Single and paired swaps in a nanobody against ribosomal protein L18

Target, 50S ribosomal protein L18 from Pentapetalae: MMKSKYVLRVFLSAKHMTANVVEWNERRVVAEASTVEHAISNAFEWGRSCNEKAAESIGEVLAMRLKTEEPGARSGVHIDVENEIKKKGVECKEGIWAVINALRNRGVKVITDEDHNKGS

Starting nanobody (VHH), numbered sequentially along the chain: QVQLQESGGGLVQPGGSLRLSCAASGFTIIIYSMSWVRQAPGEGREWVSYIIAFVGTTYYADSVKGRFTIARDNVKNTLYLLMDSLKSDDTAVYYCARKQLPSGPYDDLSGYRVWGQGTQVTVSS

Predicted complex (target, then binder):
């Protein structure tokens, strides 16, 4: 039986930061949070260095939605942080880590490329 | 499981008022953007109103702007549509729906995956 693989993506548009979780095999977005929403948008300052408060709020909302939409994803969500920064045009790695840490603080297991690099 | 249940529909006179309720279960209503959608007899579904998750910014179709108000009660986990100055053209089954992805267009009905069963509103003299 093949286990589903879940991938966290974080990206920045002209005015907004968005994070979502995708079930990789079907390319299905299972949950998403964006600064177009509630308190997240109030904390975000476009045009400056990464807004960690906005990113933290995104991670918290995403965790709440994962619990509703795909509880199984909470036991393993993968992200290649270096690749996400490079491919998606995300300018602020601190924002990416704020999302990851907010997810971890709410009980989501997040597996990163740094985890692989630290090995054992 | 995740469910939406509408209530509060009925028969009202033109110019009258009505409050529709949409009770949500299986999820916390404030964390999702939500819409009211209606379907008049023999017609397709028409988007009516939208409220954004958390911030609560609201949007309305031109046909109801100024007459309808979307609201939510986070304690009761319920979405409302307050309808004033009702017209016969407002006769329809009214549905509440939960937006799947917050970043997609609010008036694109294909973006809504969780729907209620609907409540009938009839405006006649």
């Amino acid at each position: 039986m093949m286990k589903s693989k879940y991938v966290l993506r974080v990206f920045l548009s002209a005015k907004h930061m968005t994070a979502n979780v995708v079930e990789w095999n079907e390319r299905r977005v299972v949950a998403e949070a964006s600064t177009v929403e509630h308190a997240i948008s109030n904390a975000f300052e476009w045009g400056r260095s990464c807004n960690e408060k906005a990113a933290e709020s995104i991670g918290e909302v995403l965790a709440m939605r994962l619990k509703t939409e795909e509880p199984g994803a909470r036991s393993g969500v993968h992200i290649d942080v270096e690749n996400e920064i490079k491919k998606k045009g995300v300018e602020c790695k601190e924002g990416i880590w704020a999302v990851i840490n907010a997810l971890r603080n709410r009980g989501v297991k997040v597996i990163t490329d740094e985890d692989h690099n630290k090995g054992s | 499981q995740v469910q939406l249940q509408e209530s509060g529909g009925g028969l009202v006179q033109p110019g009258g008022s009505l409050r529709l309720s949409c009770a949500a279960s299986g999820f916390t209503i404030i964390i999702y953007s939500m819409s009211w959608v209606r379907q008049a007899p023999g017609e397709g579904r028409e988007w009516v109103s939208y409220i954004i998750a958390f911030v609560g910014t609201t949007y309305y179709a031109d046909s109801v702007k100024g007459r309808f108000t979307i609201a939510r009660d986070n304690v009761k986990n319920t979405l409302y549509l307050l309808m004033d100055s009702l017209k016969s053209d407002d006769t329809a089954v009214y549905y509440c729906a939960r937006k799947q992805l917050p970043s997609g267009p609010y008036d694109d009905l294909s973006g809504y995956r969780v729907w209620g069963q609907g409540t009938q509103v009839t405006v006649s003299s």

All structures and outcomes here were computed from predicted binding interfaces, not measured.

1. The P102K candidate was predicted to bind the target less tightly than its parent, the starting nanobody. Pro102, in the binder's CDR3 loop, had rested against target Glu32 and Glu37. Lysine might seem suited to these acidic neighbours, but the candidate could not be placed reliably on the target. Proline's rigidity may have mattered more than a complementary charge. The parent was kept.

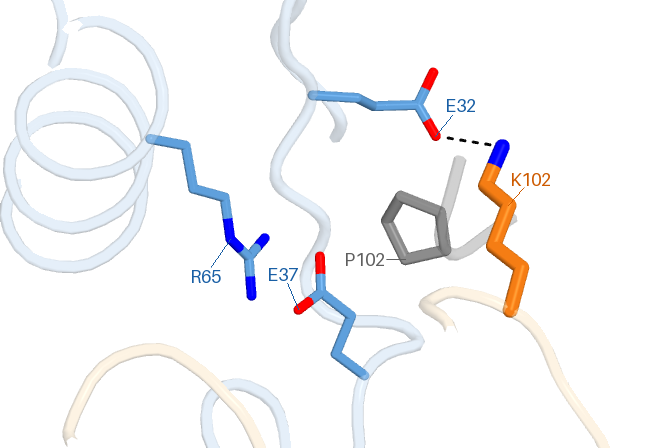
P102K, with the old side chain in gray, the new one in orange, and target Glu32, Glu37 and Arg65 in blue. These views use one predicted model apiece and draw its polar contacts as dashes; the text follows the consensus of the predictions, so the two can differ.

2. F27T, applied to CDR1, yielded a looser predicted binder. The binder's Phe27 had only grazed target Thr68, yet with threonine there was no dependable model of the complex. So faint a contact did not explain the loss, and the swap was dropped.

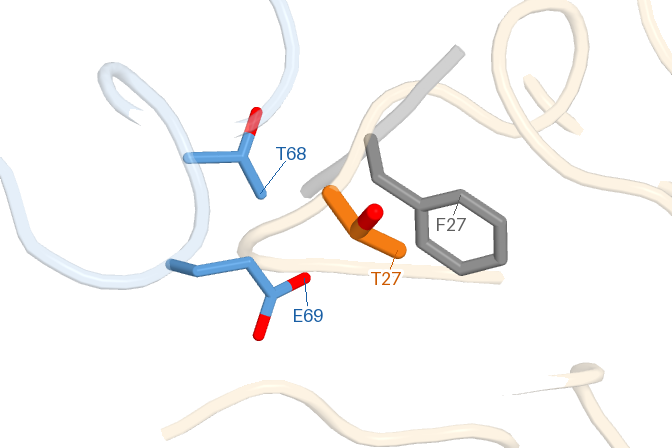
F27T, shown with target Thr68 and Glu69.

3. For S103T, in CDR3, predicted affinity was higher than the parent's. Threonine preserved serine's hydrogen bond to target Glu32. Elsewhere, binder Ile52 came to lie against target Glu37, and binder Pro102 against target Ala33. The added methyl group may have steadied the loop while leaving the hydroxyl available to the carboxylate. This candidate became the parent.

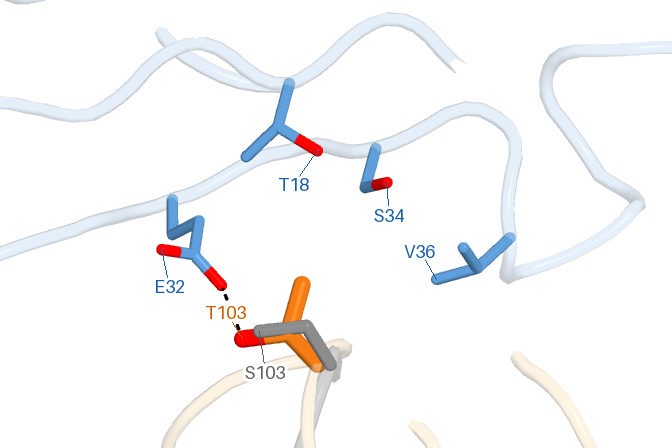
S103T, shown with target Thr18, Glu32, Ser34 and Val36.

4. Assessed for target binding, the F27Q candidate was predicted to bind about as strongly as the parent. Glutamine in CDR1 brushed target Thr68 as lightly as phenylalanine had. Binder Arg113 gained a salt bridge to target Glu69, while the packing gained in candidate 3 disappeared, and these changes may have offset each other. Position 27 apparently did not require an aromatic ring, although it had not tolerated the short, branched threonine. The parent kept Phe27.

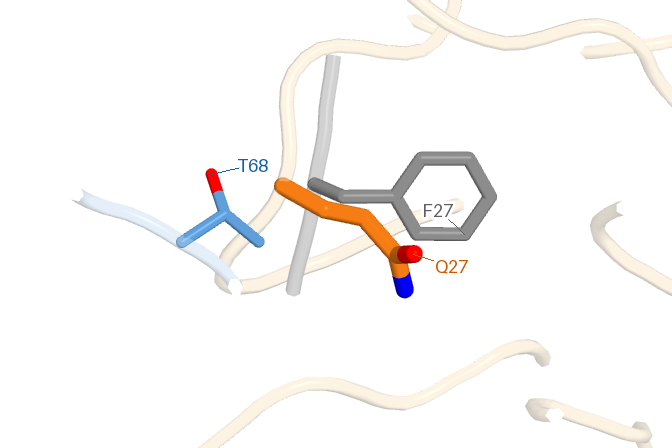
F27Q, shown with target Thr68.

5. The I52E candidate was predicted to bind far more tightly than the parent. In the binder's CDR2, Ile52 had leaned on target Glu37. Glu52 instead lay against target His38 and hydrogen-bonded to both its side chain and its backbone. A carboxylate can accept hydrogen bonds that a hydrocarbon cannot, which probably outweighed the lost contact between binder Pro102 and target Ala33. The new parent carried I52E/S103T.

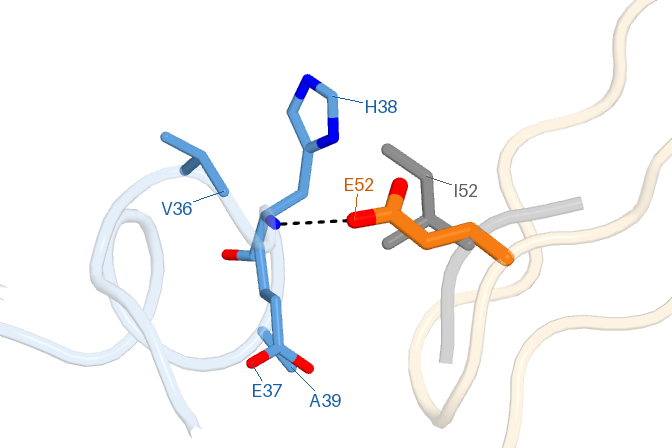
I52E, shown with target Val36, Glu37, His38 and Ala39.

6. Y32D, applied to CDR1, yielded a much looser binder in the prediction. Binder Tyr32 had nestled against target Arg65, Thr68 and Glu69 and hydrogen-bonded to Glu69. Aspartate formed a salt bridge with Arg65, but also brought its negative charge close to Glu69. Repulsion and the missing ring probably cost more than was recovered from the bridge or from new packing of binder Phe27 against target Thr68. The swap was discarded.

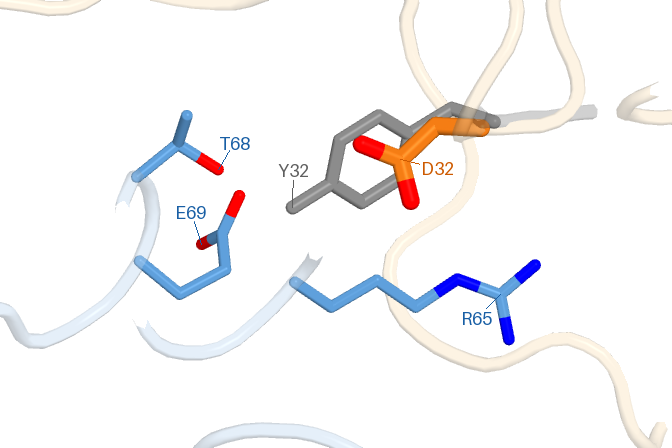
Y32D, shown with target Arg65, Thr68 and Glu69.

7. For T103F, computed affinity was far lower than the parent's. Thr103 in the parent's CDR3 had both hydrogen-bonded to target Glu32 and packed against it, whereas the candidate had no reliable bound arrangement. Phenylalanine removed the hydroxyl shared by serine and threonine and added a bulky ring, and either change could have been responsible. Thr103 stayed.

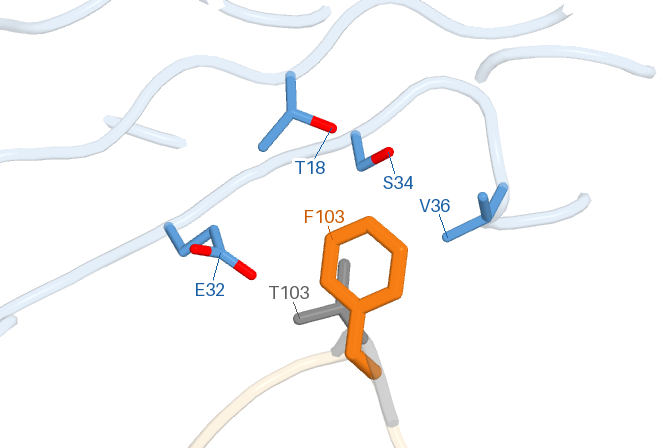
T103F, shown with target Thr18, Glu32, Ser34 and Val36.

8. When E52R was assessed, the candidate was predicted to bind much less strongly than the parent. Binder Glu52 had engaged the backbone and side chain of target His38, but the arginine complex was too uncertain for its contacts to be read. Arginine is longer, positively charged and a hydrogen-bond donor, so it presumably could not stand in for an acceptor. The parent was unchanged.

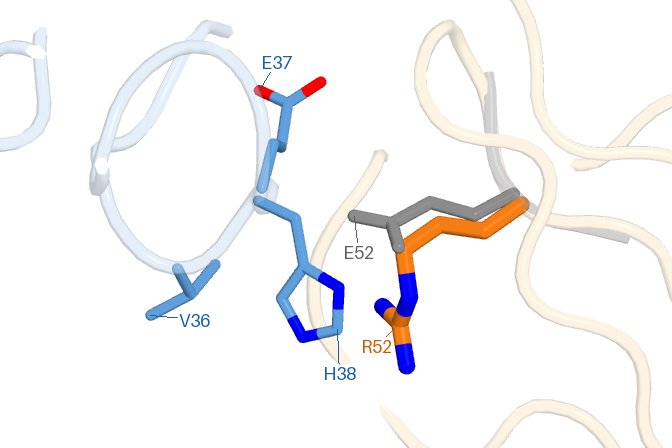
E52R, shown with target Val36, Glu37 and His38.

9. The I31V/T103S candidate was predicted to bind less tightly than the parent. In CDR1, Val31 retained isoleucine's packing against target Met64 and Arg65, along with the backbone hydrogen bond to Arg65. In CDR3, Ser103 kept the hydrogen bond to target Glu32 but lost threonine's packing there. Binder Phe27 also settled against target Thr68. A cost from returning to serine would agree with candidate 3, but the valine was never tested alone and its share remained unknown. Neither swap was kept.

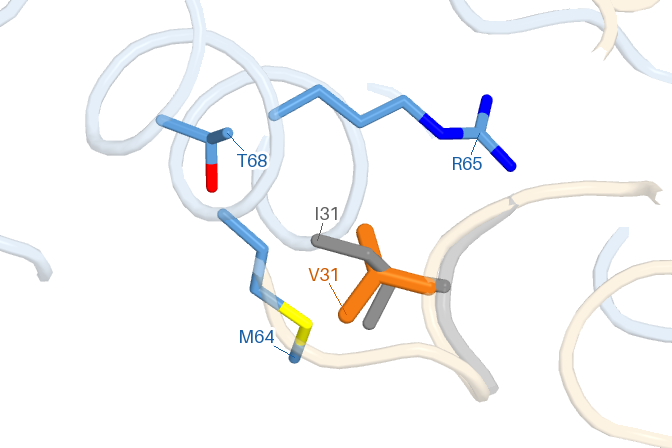
I31V, shown with target Met64, Arg65 and Thr68.

10. Q100G/T103F, both in CDR3, yielded a far looser predicted binder. Binder Gln100 had only skimmed target Val29, Val30 and Glu69, while Thr103 had bonded to and rested on target Glu32. The candidate could not be positioned with confidence. T103F alone had already caused a large loss, so this pair said little about glycine at position 100. Both swaps were dropped.

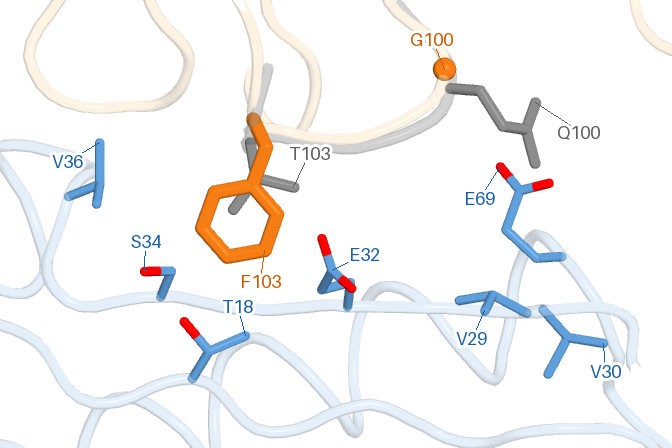
Q100G/T103F, shown with target Thr18, Val29, Val30, Glu32, Ser34, Val36 and Glu69.

11. For V55D/G111N, predicted affinity was higher than the parent's. Asp55 in CDR2 sat against target His38 and Ala39, just as valine had. Position 111 in CDR3 made no lasting contact with the target as either glycine or asparagine. The contacts therefore did not explain the gain. An acid near histidine or a less flexible CDR3 could have helped, but neither swap was isolated. Both were carried forward, giving a parent with I52E/V55D/S103T/G111N.

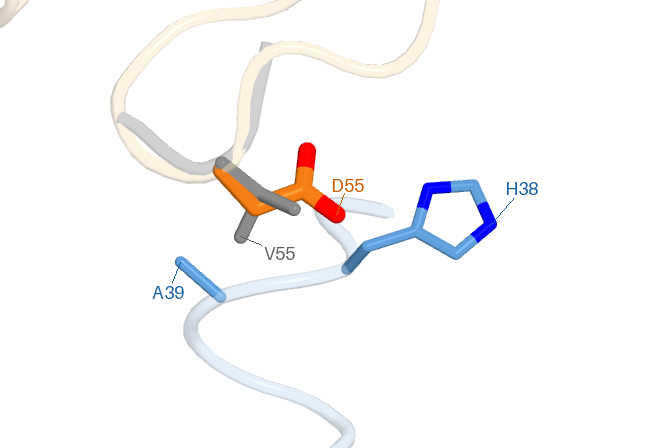
V55D, shown with target His38 and Ala39.

12. On assessment, the Y32L candidate was expected to bind less strongly than the parent. Leucine in CDR1 still lay against target Arg65, but lacked tyrosine's packing with Thr68 and Glu69 and its hydrogen bond to Glu69. Neighbouring binder Ile31 also lost its packing against target Met64. The penalty was milder than aspartate's had been, perhaps because leucine preserved some packing and brought no negative charge. Tyr32 was retained.

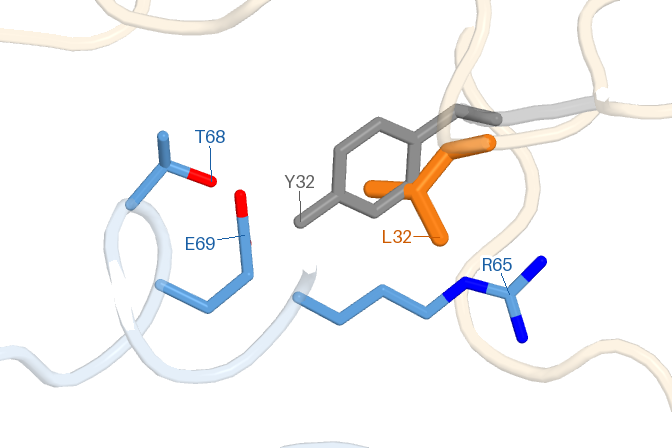
Y32L, shown with target Arg65, Thr68 and Glu69.

13. The E52L candidate was modelled as binding far less tightly than the parent. Leucine in CDR2 still packed against target His38, but glutamate's hydrogen bonds to that residue were gone. Together with the earlier comparison to isoleucine, this suggested that the site rewarded polar bonding much more than nonpolar contact alone. The swap was not kept.

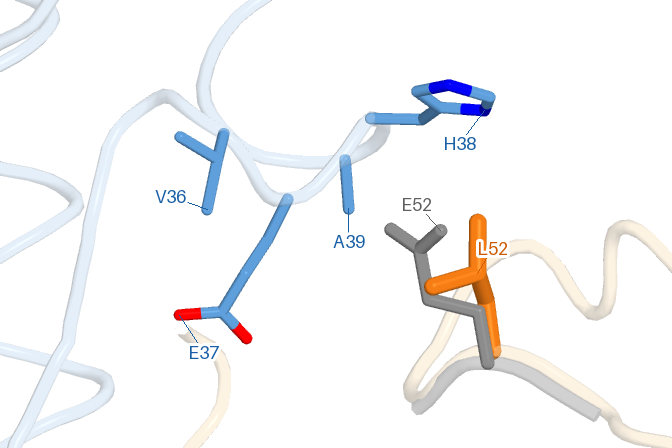
E52L, shown with target Val36, Glu37, His38 and Ala39.

14. E52Y, applied to the same parent, yielded a looser predicted binder. Tyrosine also rested against target His38 without reproducing glutamate's hydrogen bonds, but this time binder Thr57 gained a hydrogen bond to His38. That bond, or contact between the rings, may explain why the loss was smaller than with leucine or arginine. Glu52 stayed.

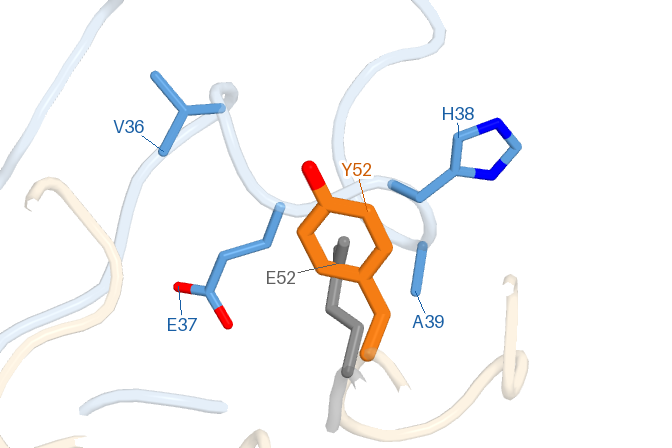
E52Y, shown with target Val36, Glu37, His38 and Ala39.

15. For Y32S/E52L, computed affinity was far lower than the parent's. The swaps removed the CDR1 ring that had spanned target Arg65, Thr68 and Glu69, as well as the CDR2 carboxylate that had bonded to target His38. No trustworthy bound arrangement emerged. E52L alone had been enough for a large loss, so the effect of serine could not be separated. The parent was kept.

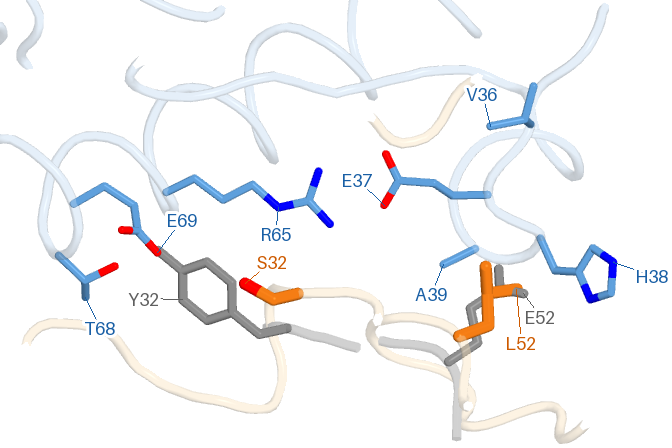
Y32S/E52L, shown with target Val36, Glu37, His38, Ala39, Arg65, Thr68 and Glu69.

The best design overall was candidate 11, carrying I52E/V55D/S103T/G111N. It was predicted to bind far more tightly than the starting nanobody, and its interface was modelled with confidence.

Final sequence: QVQLQESGGGLVQPGGSLRLSCAASGFTIIIYSMSWVRQAPGEGREWVSYIEAFDGTTYYADSVKGRFTIARDNVKNTLYLLMDSLKSDDTAVYYCARKQLPTGPYDDLSNYRVWGQGTQVTVSS

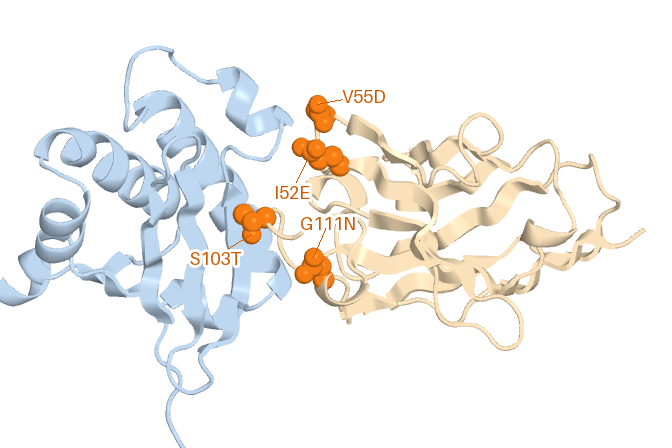
The whole final complex, with the target in pale blue, the binder in pale orange and the side chains that differ from the start as orange spheres.

Against this target, the predictions favored a binder that engaged through all three CDRs. In CDR2, they strongly preferred glutamate at position 52, hydrogen-bonded to the backbone and side chain of target His38. Binder Asp55 and Thr57 also lay against that histidine, although Asp55 was supported only as a pair with Asn111. Binder Phe54, which was never varied, covered a nonpolar patch of target Ala39, Val61 and Met64.

Along the target helix bearing Met64, Arg65, Thr68 and Glu69, the predictions favored tyrosine at binder position 32, which combined broad packing with a hydrogen bond to Glu69. Binder Ile31 added packing against target Met64 and a backbone hydrogen bond to Arg65, and the untested binder Arg98 formed a salt bridge with target Glu69. Over the target strand around Glu32, they favored proline at binder position 102 and a small hydroxyl-bearing side chain at 103, with threonine ahead of serine. Binder Leu101, also untested, rested on target Val29 and Glu32.

The predictions argued against isoleucine, leucine, tyrosine or arginine at binder position 52, aspartate or leucine at 32, lysine at 102, phenylalanine at 103 and threonine at 27. Placing an opposite charge near a charged target residue was not enough at either 32 or 102. At the main polar contacts, the predictions favored side chains that supplied packing and hydrogen bonding together.